# Design review: a nanobody against a DUF2493 domain-containing protein

The target is a DUF2493 domain-containing protein from a marine sediment metagenome.

Target sequence: MKVGFTGTRQGMTDVQCARLELALKELGATEFHHGDCIGADFQAALIVQGMEGIKIVCHPPENPKFRANVPLRPGDTIFPTRHYIERNHDIVDACEHLLVAPLYNAETQRSGTWATYRYAVSRKLPITIIKR

Starting nanobody, numbered sequentially along the chain: QVQLVESGGGLVQAGGSLRLSCAASGSIGSFNVMGWYRQAPGKERELVAAIFSNGIAMYADSVKGRFTISRDNAKNTVYLQMNSLKPEDTAVYYCNFVSWNVDGYDPGNYNYWGKGTPVTVSS

Co-folded model of the target and the binder:
């Protein structure tokens, strides 16, 4: 299964990290798509690198200030940088399921993570929220 | 400039233990991630363990339950306790320190790598 991920620059808790790993196993993930952003994207990519059998696909942000530059493995791929809105839509549009790791469990209007969530809802993509 | 100094590698019998350490010198800031990677001859470098500044640790499945990562933020030092060592753990172990600067002048993040410390596990 091709799984997309979105999370915040503040990062994930221990509970969110454990829940993310479990969710990837339960979904039978074979591809993991992330935004190569500092914080949660970097954490999630490291969790996936510790797991076997999951290819990583990087969708890096246009702004180098926020780019995590997760070390690539053989067989991983990286796309060209794009504007952050288009990049987030690419992640959703490339995947069969979205994992969302928010800073707060309640949806907010001024969150890029929740904006990606709302786009996925509009595309009728299956979503799992990795609660804190 | 930041320099990473690794120590604690060597030769050990299978089932034995080693403790690796890696300290940053010349640092003017803190690090968001400290970690260990390894590379066996003829293989690609792989993640072993990483620990974030808040103490959250992550491990490769191949080392879970045998290895423990820890950090001392005051000393900018990361440790890897390796127990129940197996011949397949034989590799050069590299420490990796990462900082990202959300509000800083210098955009992006910085990756720093040690020179590596060899670990050989004999059967």
């Amino acid at each position: 299964m091709k799984v997309g991920f979105t999370g915040t620059r503040q990062g994930m808790t221990d509970v969110q990290c454990a829940r993310l790993e479990l969710a990837l196993k339960e979904l039978g993930a074979t591809e993991f798509h992330h935004g190569d952003c500092i914080g949660a994207d970097f954490q999630a990519a490291l969790i996936v690198q510790g797991m076997e059998g999951i290819k990583i696909v990087c969708h890096p942000p246009e702004n180098p200030k926020f780019r995590a530059n997760v070390p690539l493995r053989p067989g991983d791929t990286i796309f060209p940088t794009r504007h952050y809105i288009e990049r987030n839509h690419d992640i959703v549009d490339a995947c069969e399921h979205l994992l969302v790791a928010p800073l707060y469990n309640a949806e907010t209007q001024r969150s890029g993570t929740w904006a990606t969530y709302r786009y996925a809802v509009s595309r009728k993509l299956p979503i799992t929220i990795i609660k804190r | 400039q930041v320099q990473l100094v690794e120590s604690g590698g060597g030769l050990v019998q299978a089932g034995g233990s080693l403790r690796l350490s890696c300290a940053a010198s010349g640092s003017i800031g803190s690090f968001n991630v400290m970690g260990w990677y390894r590379q066996a001859p003829g293989k690609e470098r792989e993640l072993v363990a990483a620990i974030f500044s808040n103490g959250i640790a992550m491990y490769a499945d191949s080392v879970k339950g045998r290895f423990t990562i820890s950090r001392d933020n005051a000393k900018n030092t990361v440790y890897l306790q390796m127990n129940s060592l197996k011949p397949e753990d034989t590799a050069v172990y590299y420490c990796n320190f990462v900082s990202w600067n959300v509000d800083g002048y210098d955009p992006g993040n910085y990756n720093y790598w040690g020179k590596g410390t060899p670990v050989t596990v004999s059967s």

All structures and outcomes here are computed predictions, judged at the binding interface rather than measured.

## CDR3 and CDR2

Step 1, D103S in the nanobody's CDR3, scores below the starting design, which remains the incumbent. D103 has no stable contact with the target, yet the serine variant cannot be placed with confidence. The contacts do not explain the loss.

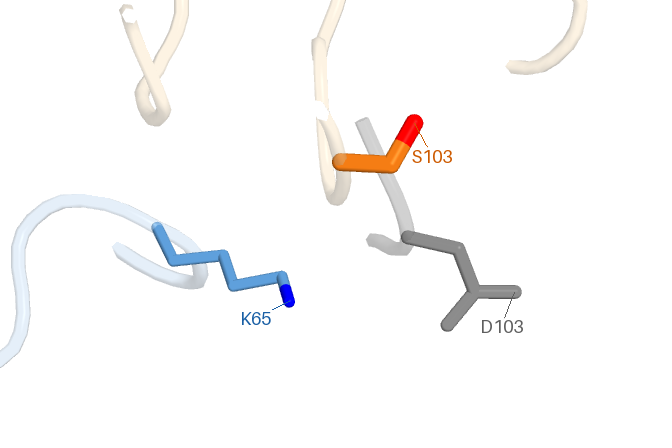
D103S near target K65, with the old side chain in gray, the new one in orange and target residues in blue. Throughout, dashed lines are the polar contacts of just the one model drawn; the text follows the consensus of the predictions, so the two can differ.

Step 2 combines F52Y in CDR2 with V102G in CDR3 and is predicted to be harmful. In the incumbent, F52 rests against target Q43 and L46, while V102 only grazes target K65. The variant has no reliable pose. Burying a hydroxyl or loosening the loop with glycine could each be costly, but the two are not separated.

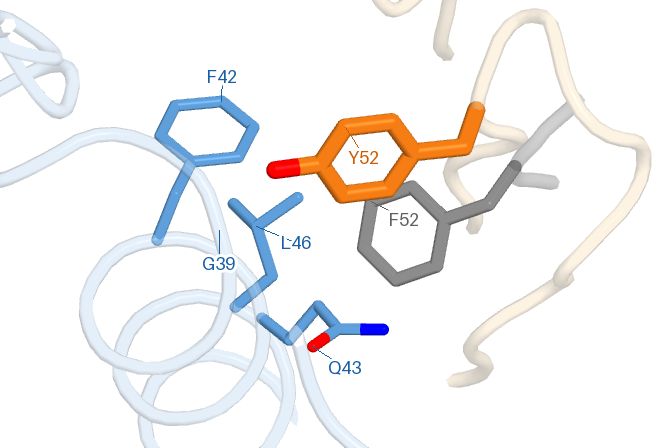
F52Y with target G39, F42, Q43 and L46.

Step 3 pairs I56Y in CDR2 with L109 in place of CDR3's asparagine (N109L), and scores far above the incumbent. Where I56 lay against target T13 and D14, Y56 spans the helical residues D14, C17, A18 and I47 and hydrogen-bonds to E21. L109 gives up a hydrogen bond to the backbone of target A68, but still touches that residue and also reaches I38 and F42.

The pose shifts too. Binder F52 gains target C17 and I47, binder N54 hydrogen-bonds to the target M12 backbone, and binder D61 no longer sits near the like charge of target E21. Broader nonpolar coverage plausibly drives the gain, though the credit belongs to the pair. Both changes are carried forward.

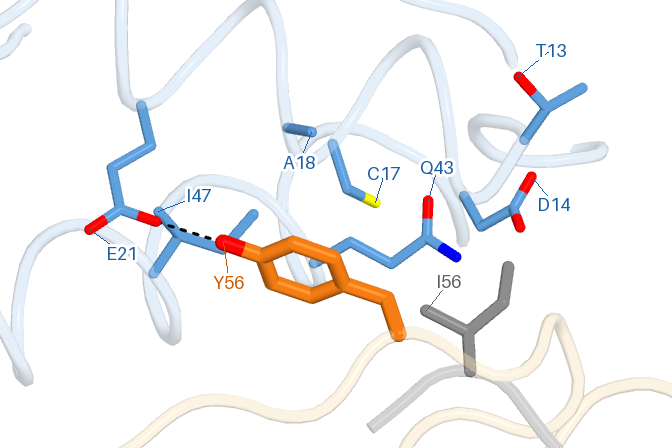
I56Y with target T13, D14, C17, A18, E21 and I47.

## CDR1 and the target's N-terminal loop

Step 4 makes F31L in CDR1 and F52Q in CDR2, and the result falls far below the incumbent. F31 only brushes target Q10, whereas F52 sits among target C17, Q43, L46 and I47. No confident placement emerges for the variant. The likelier cause is putting a polar amide where a ring covered a largely nonpolar patch.

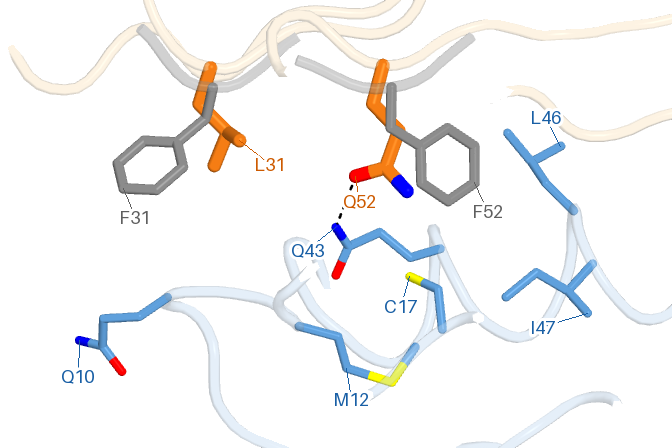
F52Q and F31L with target Q10, C17, Q43, L46 and I47.

Step 5, V102P in CDR3, is predicted to be harmless but brings no gain, so valine stays. In the incumbent's pose V102 lies against target R9 and Q10, and proline keeps both contacts. Either compact side chain appears to serve.

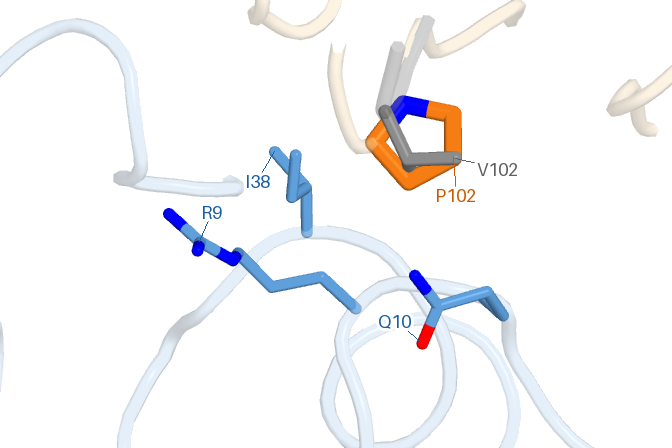
V102P with target R9, Q10 and I38.

In step 6, N54K in CDR2 scores about level with the incumbent and is not kept. N54 hydrogen-bonds to the target M12 backbone and touches T13 and D14; lysine merely skims D14, forming no salt bridge. Binder F52 also loses target L46, and binder M58 loses target I47. The level result suggests that asparagine's hydrogen bond is dispensable.

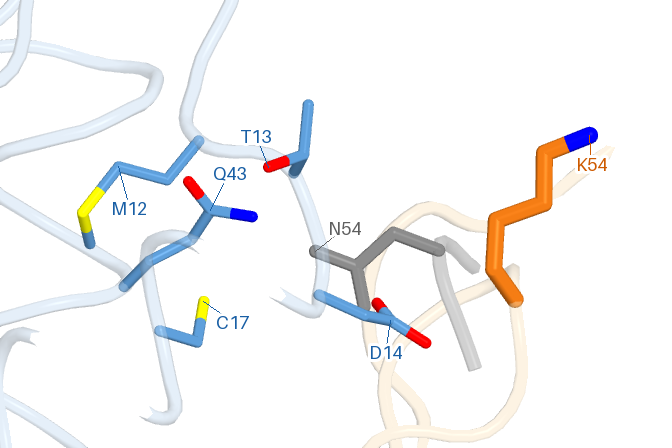
N54K with target M12, T13 and D14.

## CDR2 and the target helices

Step 7 joins Y56K in CDR2 to V98I in CDR3 and is predicted to be very harmful. It removes the ring that lies across target C17, A18 and I47, and enlarges a side chain that touches target F42. Lysine might in principle pair with target D14 or E21, but the variant has no dependable pose in which to check.

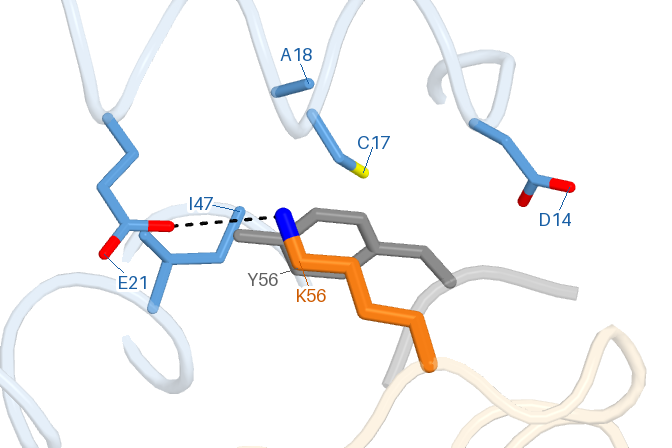
Y56K with target D14, C17, A18, E21 and I47.

Step 8, Y56Q with V98L, also scores far below the incumbent. Again the placement is uncertain. Glutamine can hydrogen-bond but lacks tyrosine's flat face, and leucine may crowd target F42. Neither this step nor the previous one separates the two positions.

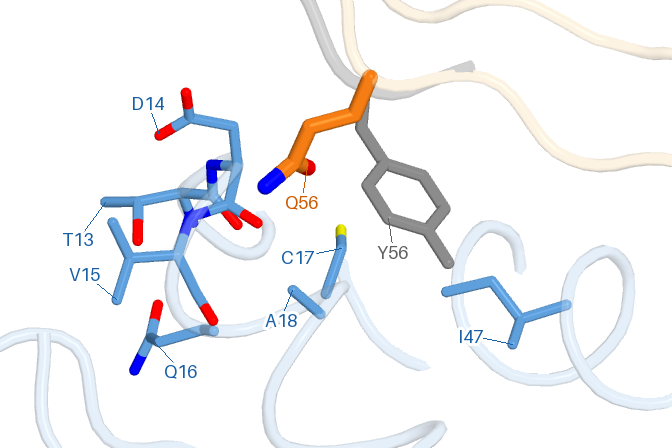
Y56Q, laid onto the earlier design's pose, with target D14, C17, A18 and I47.

Step 9 tests Y56G alone, and the predicted harm is large. Glycine retains only a faint contact with target D14, losing C17, A18, I47 and the hydrogen bond to E21. This isolates the tyrosine side chain as important, and its removal could be enough to explain steps 7 and 8.

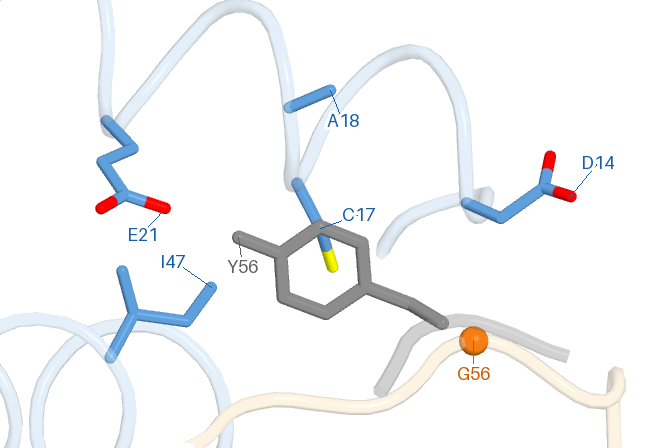
Y56G with target D14, C17, A18, E21 and I47.

## Around target Q10 and the neighbouring loops

Step 10, F31W with N54S, is predicted to be harmless, with no gain to displace the incumbent. W31 has no lasting contact where phenylalanine grazed target Q10. S54 trades asparagine's contacts for a hydrogen bond to target D14, and the backbone of binder Y56 gains one to the same residue. These polar contacts seem to be interchangeable.

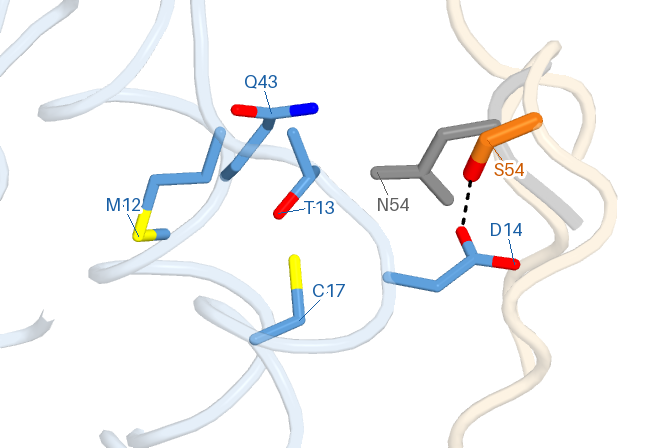
N54S with target M12, T13 and D14.

On its own in step 11, F31L scores about the same as the incumbent, which stays. Leucine touches target Q10 as lightly as phenylalanine does. This points to F52Q as the source of the large loss in step 4.

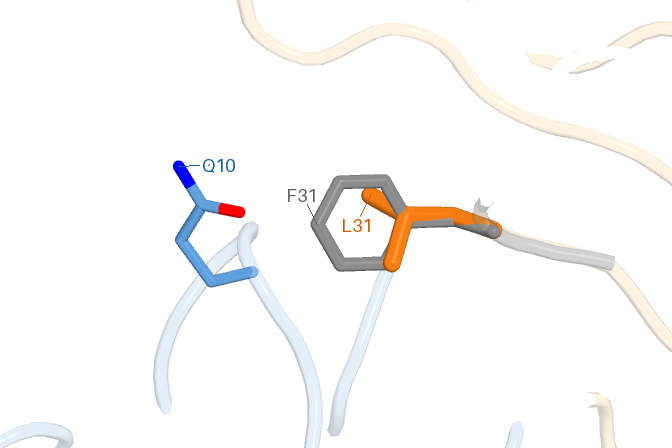
F31L beside target Q10.

Step 12, W100F in CDR3, is predicted to be harmful. Tryptophan covers target I38, G39, F42 and Q43 and, in this comparison, hydrogen-bonds to the R9 backbone. Phenylalanine keeps only F42. Aromatic character alone seems insufficient, since the smaller ring has less reach and no hydrogen-bond donor.

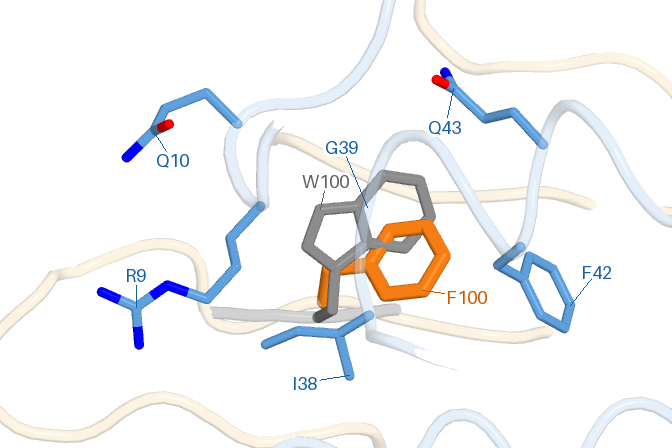
W100F with target R9, I38, G39, F42 and Q43.

## The surface around target L46 and I47

With M58V in CDR2, step 13 scores above the incumbent and replaces it. Valine touches target L46 and I47 just as methionine did, and the differences appear in the framework. Binder Y37 gains target P71, and binder K64 hydrogen-bonds to the target G50 backbone. Meanwhile binder L47 loses target L46, and binder D61 loses hydrogen bonds to the backbone of target G50 and E52. The shorter, stiffer side chain may let the framework settle better, though this exchange of contacts does not establish why.

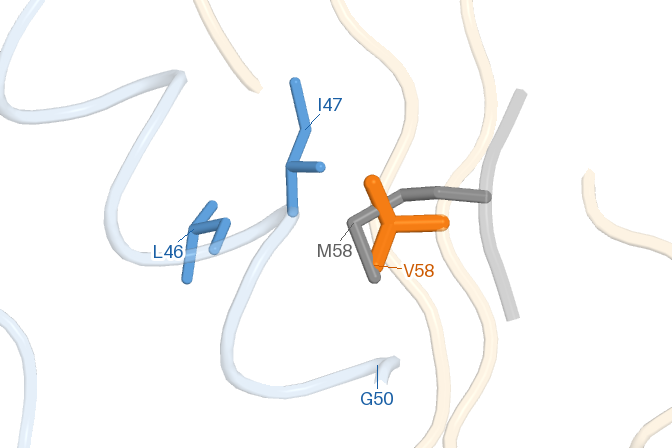
M58V with target L46, I47 and G50.

Step 14, Y56M, lands far below the new incumbent. Methionine keeps target C17 and I47 but loses D14, A18 and the hydrogen bond to E21. Elsewhere, binder L47 gains target Q49 and binder N54 loses target T13. A flexible nonpolar chain apparently cannot replace a broad ring with a polar tip.

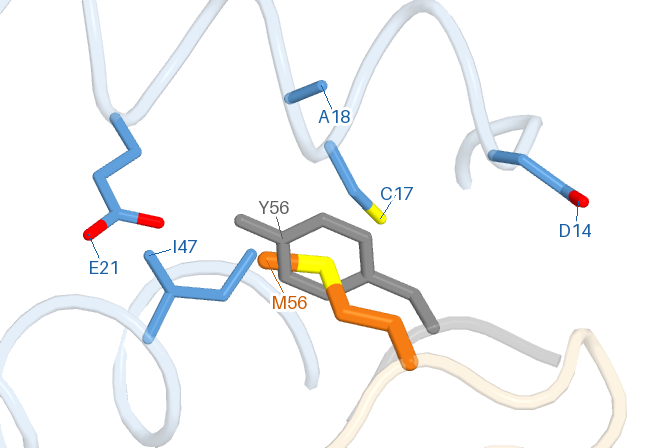
Y56M with target D14, C17, A18, E21 and I47.

## CDR3 near target I38, F42 and A68

Step 15 combines N54G with the reversion L109N and is predicted to be harmful. G54 scarcely reaches target D14. N109 keeps target I38 and hydrogen-bonds to the backbone of K65, R67 and A68, but loses leucine's packing against F42 and A68. Because position 54 tolerated lysine and serine, losing the leucine is the likelier cause, although glycine could also unsettle CDR2.

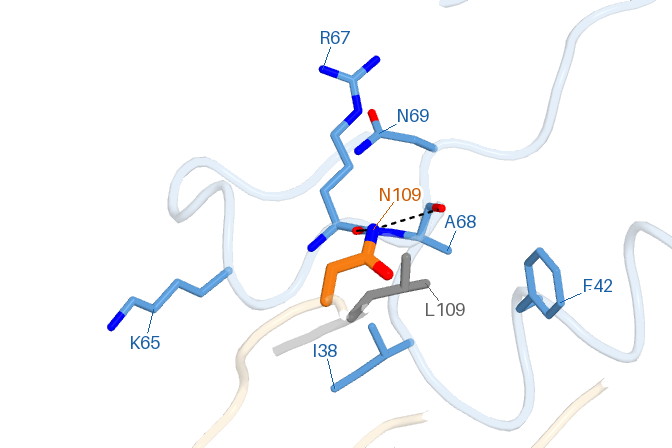
L109N with target I38, F42, K65, R67 and A68.

Step 16 introduces A50R in CDR2 and G108E in CDR3, scoring far below the incumbent. R50 presses against target L46, which alanine hardly reached. E108 holds no steady contact, whereas glycine lightly touched target I38, K65 and F66. Binder Y37 also loses target P71, and binder L109 loses target F42. One or both bulky, charged side chains may disrupt a close fit.

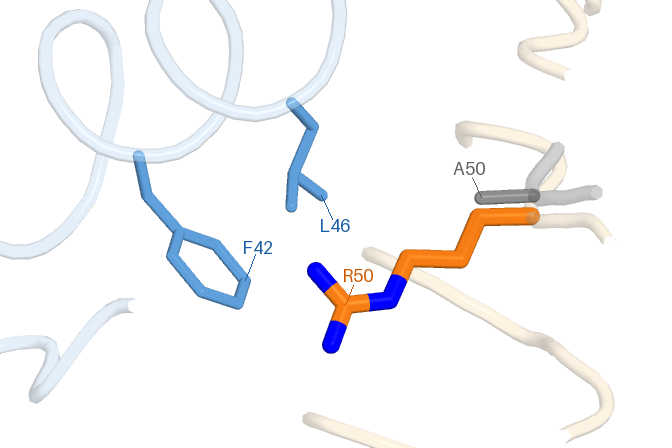
A50R with target F42 and L46.

Step 17, Y56R with L109R, is predicted to be strongly harmful. R56 forms a salt bridge with target D14, hydrogen-bonds to its backbone and keeps C17 and A18, but loses I47 and E21. R109 keeps target I38 and A68 and bonds to the A68 backbone, yet both it and binder V98 lose target F42. The added polar bonds do not appear to repay the lost packing, though each change's share is unknown.

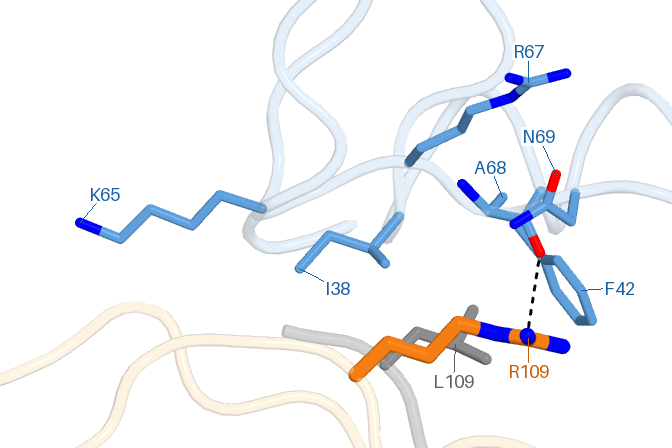
L109R with target I38, F42 and A68.

## The whole interface

The best design carries I56Y, M58V and N109L. It scores far above the start, and its interface is predicted with confidence.

Final sequence: QVQLVESGGGLVQAGGSLRLSCAASGSIGSFNVMGWYRQAPGKERELVAAIFSNGYAVYADSVKGRFTISRDNAKNTVYLQMNSLKPEDTAVYYCNFVSWNVDGYDPGLYNYWGKGTPVTVSS

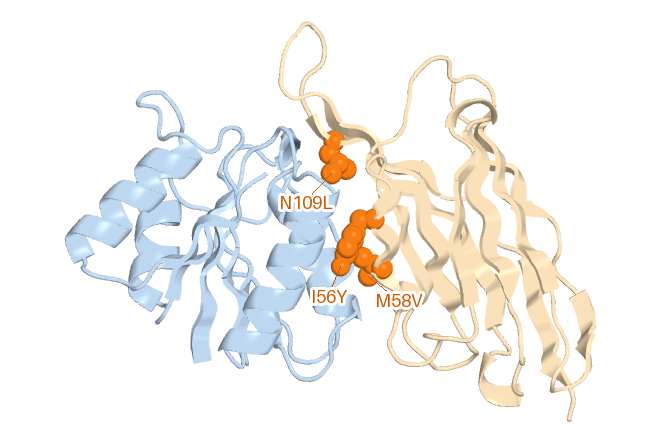
The final complex, with the target in pale blue, the binder in pale orange and the I56Y, M58V and N109L side chains as orange spheres.

The predictions favor a binder that covers two largely nonpolar target patches. On the first, formed by C17, A18, L46 and I47, they favor tyrosine at binder position 56, with its hydroxyl able to reach target E21. Glycine and methionine each fall far short there. Alongside it, valine is preferred to methionine at 58, and paired changes point to phenylalanine at 52.

On the second patch, around target I38, F42 and A68, they favor tryptophan's large ring at binder position 100 and probably leucine at 109, which is never changed alone. Binder V33 and V98 add further contact with target F42. Binder positions 31, 54 and 102 tolerate some substitutions, without a predicted gain.

The predictions argue against shrinking the aromatic side chains at 56 and 100, or trading nonpolar coverage for extra hydrogen bonds and salt bridges. They also disfavor placing large charged residues at 50 and 108 together, and replacing binder D103 with serine, even though it makes no steady contact.